The target is a plasmid stabilization protein from Methanomicrobiales.

Target sequence: MTYSIGFSKAGDRDISKLPADVTIRIIKALEKILDDPFVHIQKMKGDHAPPQYKIRVGEYRVILILDKSDNTLLVDGAGHRSTIYKRYGKG

Starting binder sequence: DDEKIEDALTFFFAFYRLVKNGKLKNPKQFRGIVKKFFPDDSVDKEKLRERVKKESNDPEVLEIYDKFLEYVDEIRKGLPPKEYFQ

Every structure and binding outcome here is a computed prediction, not a measurement.

What happens when the starting binder takes K23L, L24M and K36R? The design ranks far lower, so the start remains the parent sequence, the one new edits are made on. Before the edits, binder Lys23 pairs its backbone with target Ile5, Leu24 rests on target Phe7, and Lys36 in helix 2 hydrogen-bonds to the backbone of target Ser16 and Leu18. The variant cannot be placed reliably on the target, so the loss cannot be traced to any one contact.

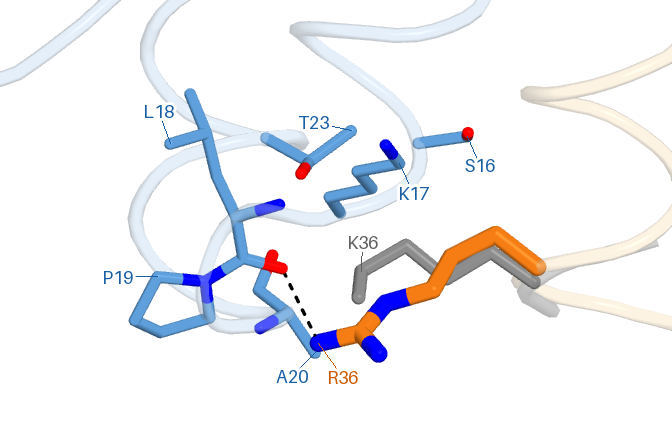
K36R near target Ser16, Leu18, Ala20 and Thr23, with the old side chain gray, the new one orange and the target's residues blue. Here and below, any dashes link polar atoms that lie close in one sampled model; a bond that most other predictions lack is treated as absent in the text.

How do A14L, Q29N and F30Q fare together? This design ranks higher and becomes the parent sequence. In helix 1, binder Ala14 reaches only target Ile27, whereas leucine also covers Ile24 and Lys28. In the binder's loop, Asn29 adds a hydrogen bond to the backbone of target Phe7. Its neighbor Gln30 stays against Phe7 but gives up target Ile27. Fuller burial of the target's hydrophobic helix face and the new bond may both help, though their effects are not separated.

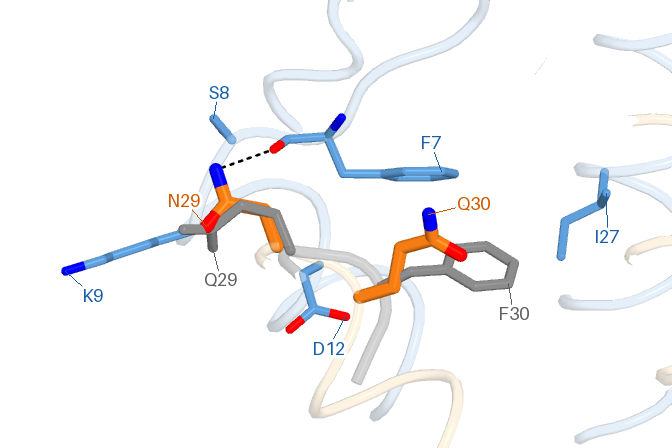
Q29N and F30Q beside target Phe7, Asp12 and Ile27.

What do L18F, I33L and K36R do? The result is expected to be a much weaker binder, and the edits are dropped. Binder Leu18 sits against target Ile5 and Glu31, but phenylalanine there finds no lasting contact, perhaps because a rigid ring fits poorly. Binder Leu33 still meets target Phe7 and Ile15, and Arg36 keeps lysine's bonds to the target backbone. Position 18 shows the clearest local loss, although K36R also appears in the first design and remains a suspect.

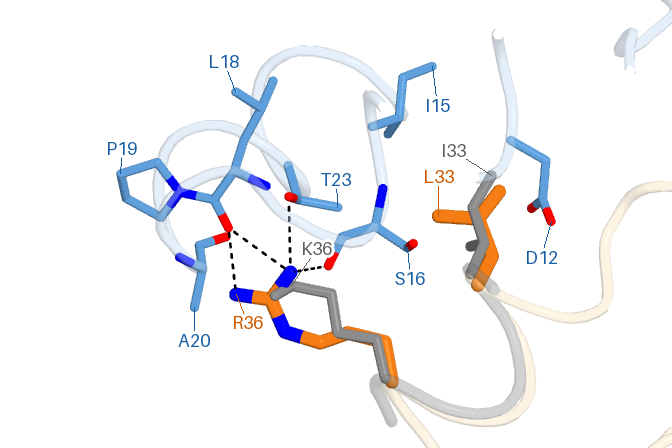
K36R and I33L with target Asp12, Ile15, Ser16, Leu18 and Thr23.

What if the edits are R17N, L18Y and I33Q? The design ranks worse than the parent sequence. Binder Arg17 forms a salt bridge with target Glu31, which the shorter, neutral asparagine replaces with a hydrogen bond. Tyrosine at binder position 18 loses touch with the target, as phenylalanine does. Binder Gln33 gains hydrogen bonds to target Asp12 and Ser16 but leaves Ile15. The added polar bonds apparently do not repay the lost charge pairing and hydrophobic contact.

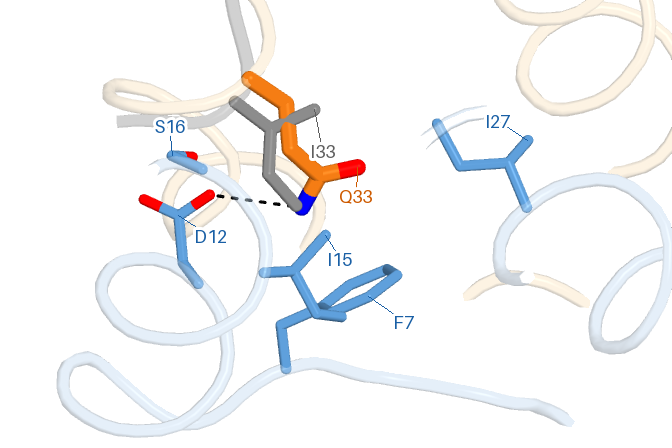
I33Q among target Phe7, Asp12, Ile15 and Ser16.

Where does a design with L14A and N29E land? It ranks lower, so the binder keeps Leu14 and Asn29. Alanine only grazes target Ile27 and Glu31, giving up leucine's broad coverage of the helix. Binder Glu29 loses the bond to the backbone of target Phe7 and brings a negative charge near target Asp12. Either poorer packing or charge repulsion could account for the drop.

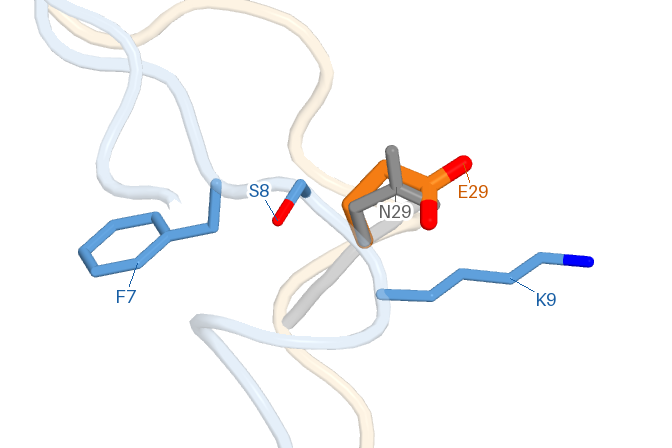
N29E next to target Phe7, Ser8 and Lys9.

How does the binder respond to R17N, N29F and F37H? It ranks far worse, and the parent sequence stands. In the parent, binder Arg17 pairs with target Glu31, Asn29 bonds to target Phe7, and Phe37 lies across target Ala20, Thr23 and Ile24. The edits remove a charge, a hydrogen-bonding amide and a nonpolar ring from those respective sites. No dependable bound structure emerges to show which matters most.

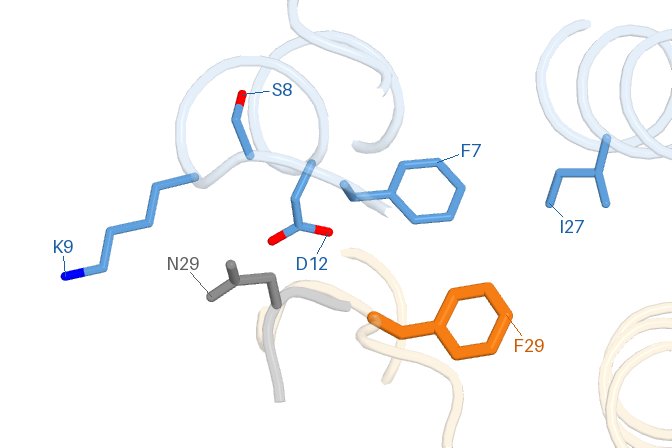
N29F overlaid on the parent's pose, near target Phe7, Lys9 and Asp12.

And what of G22L, I33W and K36L? A much weaker binder is expected, and none of the edits is kept. In the parent sequence, Gly22 makes a backbone hydrogen bond to target Ser4, while Ile33 nestles against target Phe7, Asp12 and Ile15. Leucine may restrict the loop where glycine is flexible, tryptophan may be too bulky, and Leu36 lacks the amino group that lysine offers the target backbone. These remain inferences, since the variant's placement is uncertain.

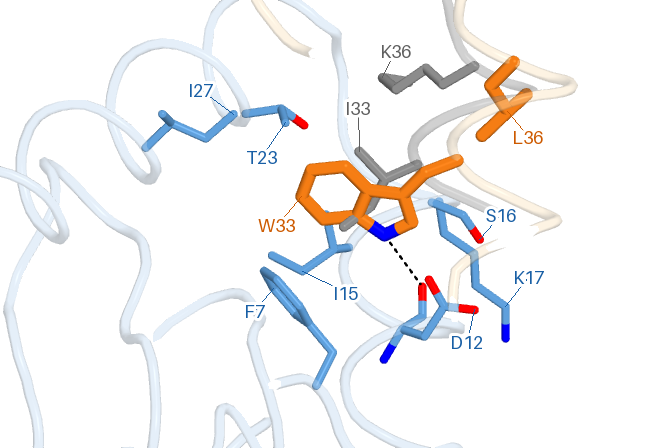
I33W and K36L with target Phe7, Asp12, Ile15, Ser16 and Thr23.

What comes of T10F, N29V and F37Y? This design ranks far lower and is set aside. Binder Thr10 and Phe37 both touch target Ile24 in the parent sequence, so enlarging both could crowd that spot. Valine also lacks the amide with which binder Asn29 bonds to target Phe7. The modeled complex is too uncertain to confirm either explanation.

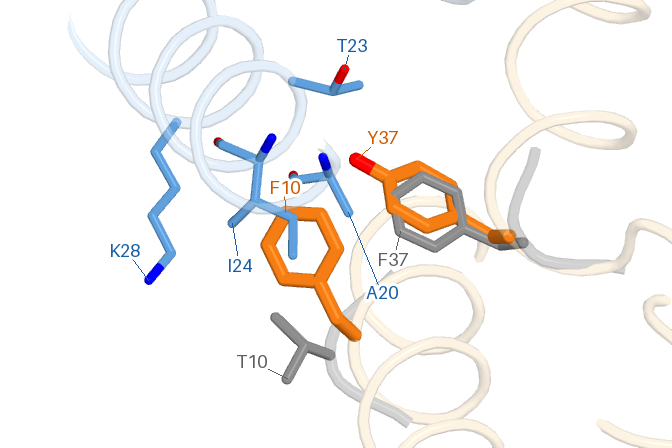
F37Y and T10F overlaid on the parent's pose, by target Ala20, Thr23, Ile24 and Lys28.

Do K4A, T10D and E83D change the ranking? Yes, the design ranks better and becomes the parent sequence. Binder Asp10 leans on target Ile24 just as threonine does, and positions 4 and 83 have no steady contact before or after. Elsewhere, binder Lys25 picks up contact with target Thr72. The contacts at the edited sites do not explain the gain.

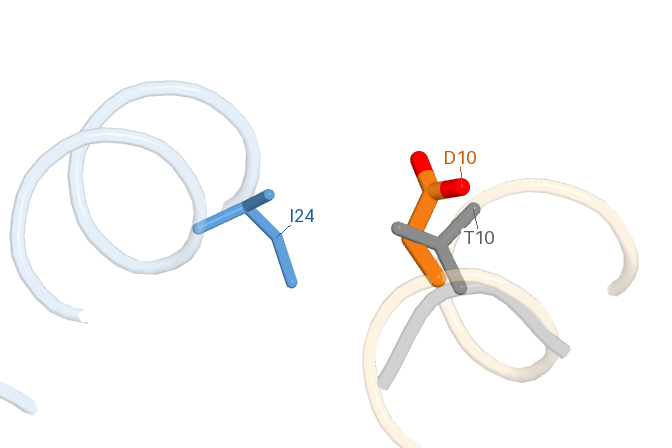
T10D beside target Ile24.

What is the effect of F11W, K25N and K36M? The design ranks far worse, leaving the parent sequence in place. Binder Phe11 only brushes target Ile24, but both lysines are well engaged. Lys25 forms a salt bridge with target Asp70, and Lys36 bonds to the backbone of target Ser16 and Leu18. Asparagine cannot form that bridge, and methionine approaches lysine's length but has no side-chain hydrogen-bond donor. These losses are plausible causes, although the variant has no trustworthy pose.

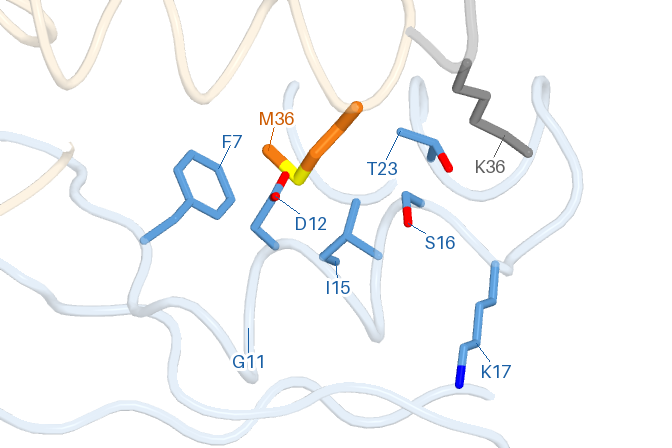
K36M overlaid on the parent's pose, near target Ile15, Ser16 and Thr23.

How about D1S, A4K and P81I? This design is expected to be a stronger binder and is carried forward, which restores the original Lys4. None of these binder positions holds a contact with the target in either form. Binder Asn29 even loses its hydrogen bond to target Phe7, suggesting that this bond is dispensable. The interface offers no clear reason for the improvement.

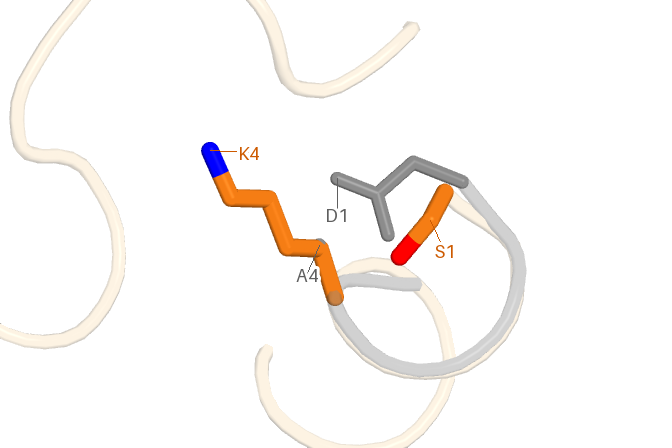
D1S and A4K, with no target residue close enough to draw.

What follows from I5L and E70L? The design ranks higher and takes over as the parent sequence. Binder positions 5, in helix 1, and 70, in helix 4, make no steady target contact before or after. Leucine suits helices well, so an effect on the binder's own fold is possible, but the contacts supply no explanation.

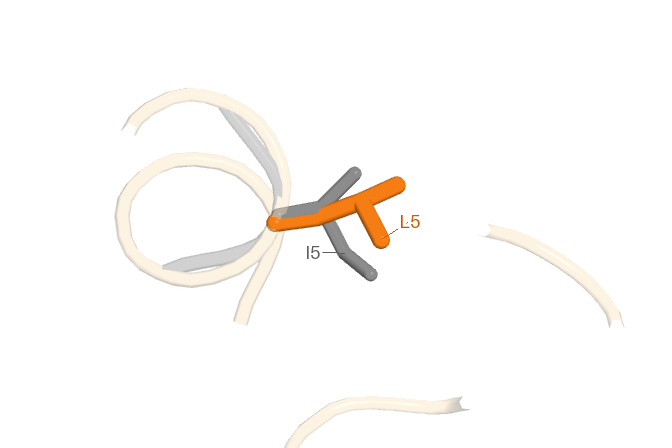
I5L, with no target residue near enough to appear.

How does the combination of K23Y, Q30F and F37H compare? It ranks far lower and is discarded. Binder Tyr23 makes hydrogen bonds to target Leu34 and Asp35, but forfeits lysine's salt bridge with Asp35 and its contact with target Thr2. Binder Phe30 touches target Ile5 as well as Phe7, while His37 hydrogen-bonds to target Thr23, putting a polar ring on a largely hydrophobic patch. Meanwhile, binder Lys25 loses its backbone pairing with target Ile5, and Leu18 also leaves Ile5. The new contacts may come at the cost of a well-seated loop.

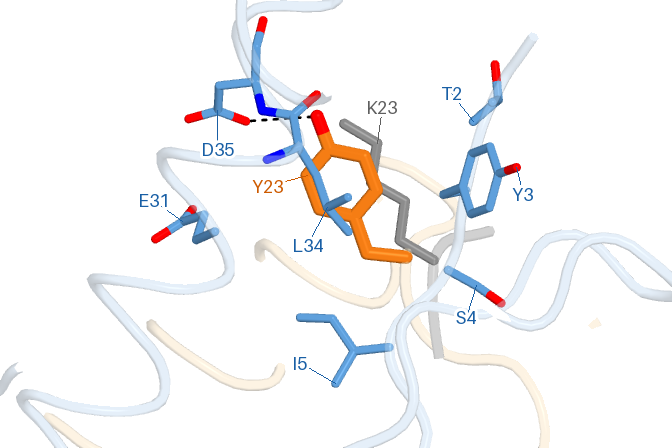
K23Y among target Thr2, Ile5, Glu31, Leu34 and Asp35.

What happens with K25N, N29V and R31S? The prediction is a weaker binder, so the parent sequence is unchanged. Binder Asn25 keeps the backbone pairing with target Ile5 and hydrogen-bonds to target Asp70 and Thr72, but the salt bridge is gone. Binder position 29 goes from faint contact to nothing steady, and position 31 skims target Asp12 either way. The lost charge pair is the most visible candidate for the decline.

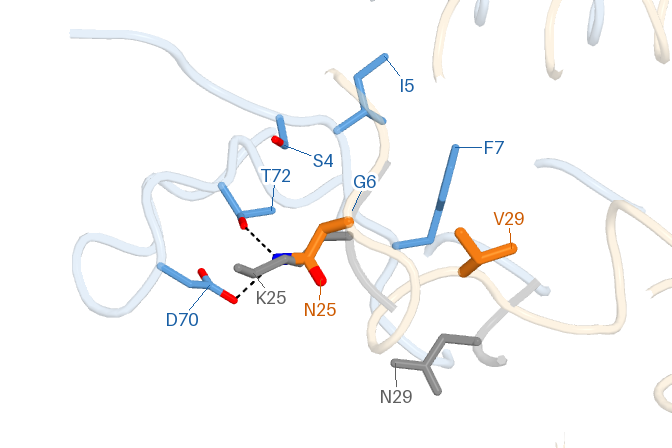
K25N and N29V with target Ile5, Phe7, Asp70 and Thr72.

Where do L14M, R17F and Q30S leave the design? It ranks far worse and is not kept. Binder Met14 covers target Ile24, Ile27 and Lys28 as leucine does. Binder Phe17, however, merely rests against target Glu31 without pairing with its charge, and little Ser30 hardly reaches target Phe7. Those losses seem likelier causes than the methionine, and the return of the bond from binder Asn29 to Phe7 does not rescue the design.

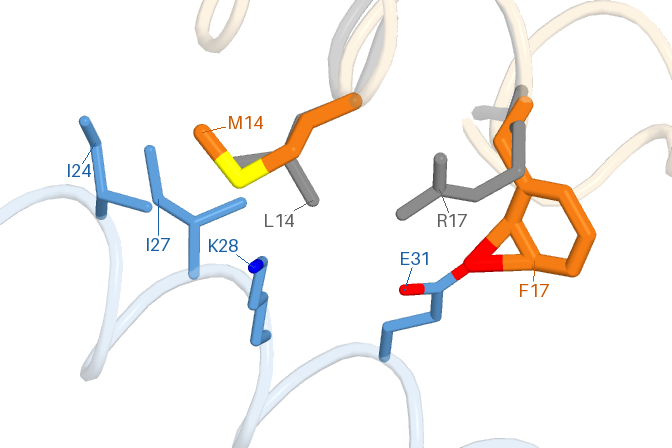
L14M and R17F against target Ile24, Ile27, Lys28 and Glu31.

What do D7E, F11H and N29E bring? The design is expected to bind much more weakly than the parent sequence. All three binder positions are only lightly engaged beforehand: Asp7 near target Ala20 and Ile24, Phe11 near target Ile24 and Ile27, and Asn29 near target Phe7 and Asp12. Histidine may suit its hydrophobic neighbors poorly, and glutamate may again be repelled by Asp12. With no reliable complex for the variant, the size of the drop goes unexplained.

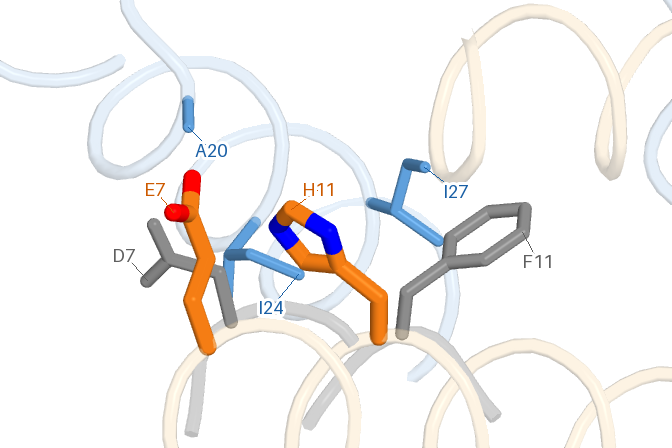
F11H and D7E overlaid on the parent's pose, near target Ala20, Ile24 and Ile27.

The best design overall is the one that adds I5L and E70L. It also carries D1S, T10D, A14L, Q29N, F30Q, P81I and E83D, ranks far higher than the start, and has a confidently predicted interface.

Final binder sequence: SDEKLEDALDFFFLFYRLVKNGKLKNPKNQRGIVKKFFPDDSVDKEKLRERVKKESNDPEVLEIYDKFLLYVDEIRKGLPIKDYFQ

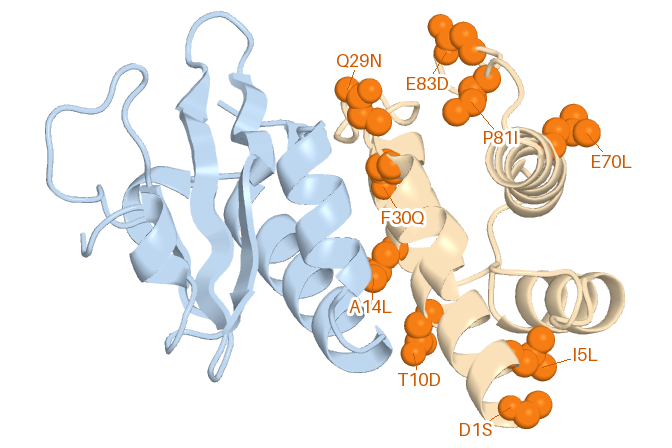
The final complex, with the target pale blue, the binder pale orange and the side chains that differ from the start as orange spheres.

For this target, the predictions favor hydrophobic side chains of well-matched shape. Binder Leu14 and Phe37 cover the target helix around Ile24, Leu18 meets target Ile5 and Glu31, and Ile33 fits against target Phe7 and Ile15. Polar side chains can contribute packing too, as binder Asp10 does on target Ile24 and binder Gln30 does on target Phe7.

Around these, the predictions favor long, positively charged side chains: binder Arg17, Lys23 and Lys25 for target Glu31, Asp35 and Asp70 respectively, and binder Lys36 for the backbone of target Ser16 and Leu18. They also favor keeping the backbone hydrogen bonds from binder Gly22, Lys23 and Lys25 to the target strand at Ser4 and Ile5, and from binder Gly32 and Ile33 to target Asp12.

The binder changes to avoid, judging by the lower-ranked designs, are neutralizing those salt bridges, replacing Lys36 even with arginine, putting an aromatic ring at position 18, giving position 37 a more polar ring, and placing glutamate at position 29. Because every design combines edits, and some predicted gains arise away from the interface, each of these preferences is an inference from the pattern as a whole.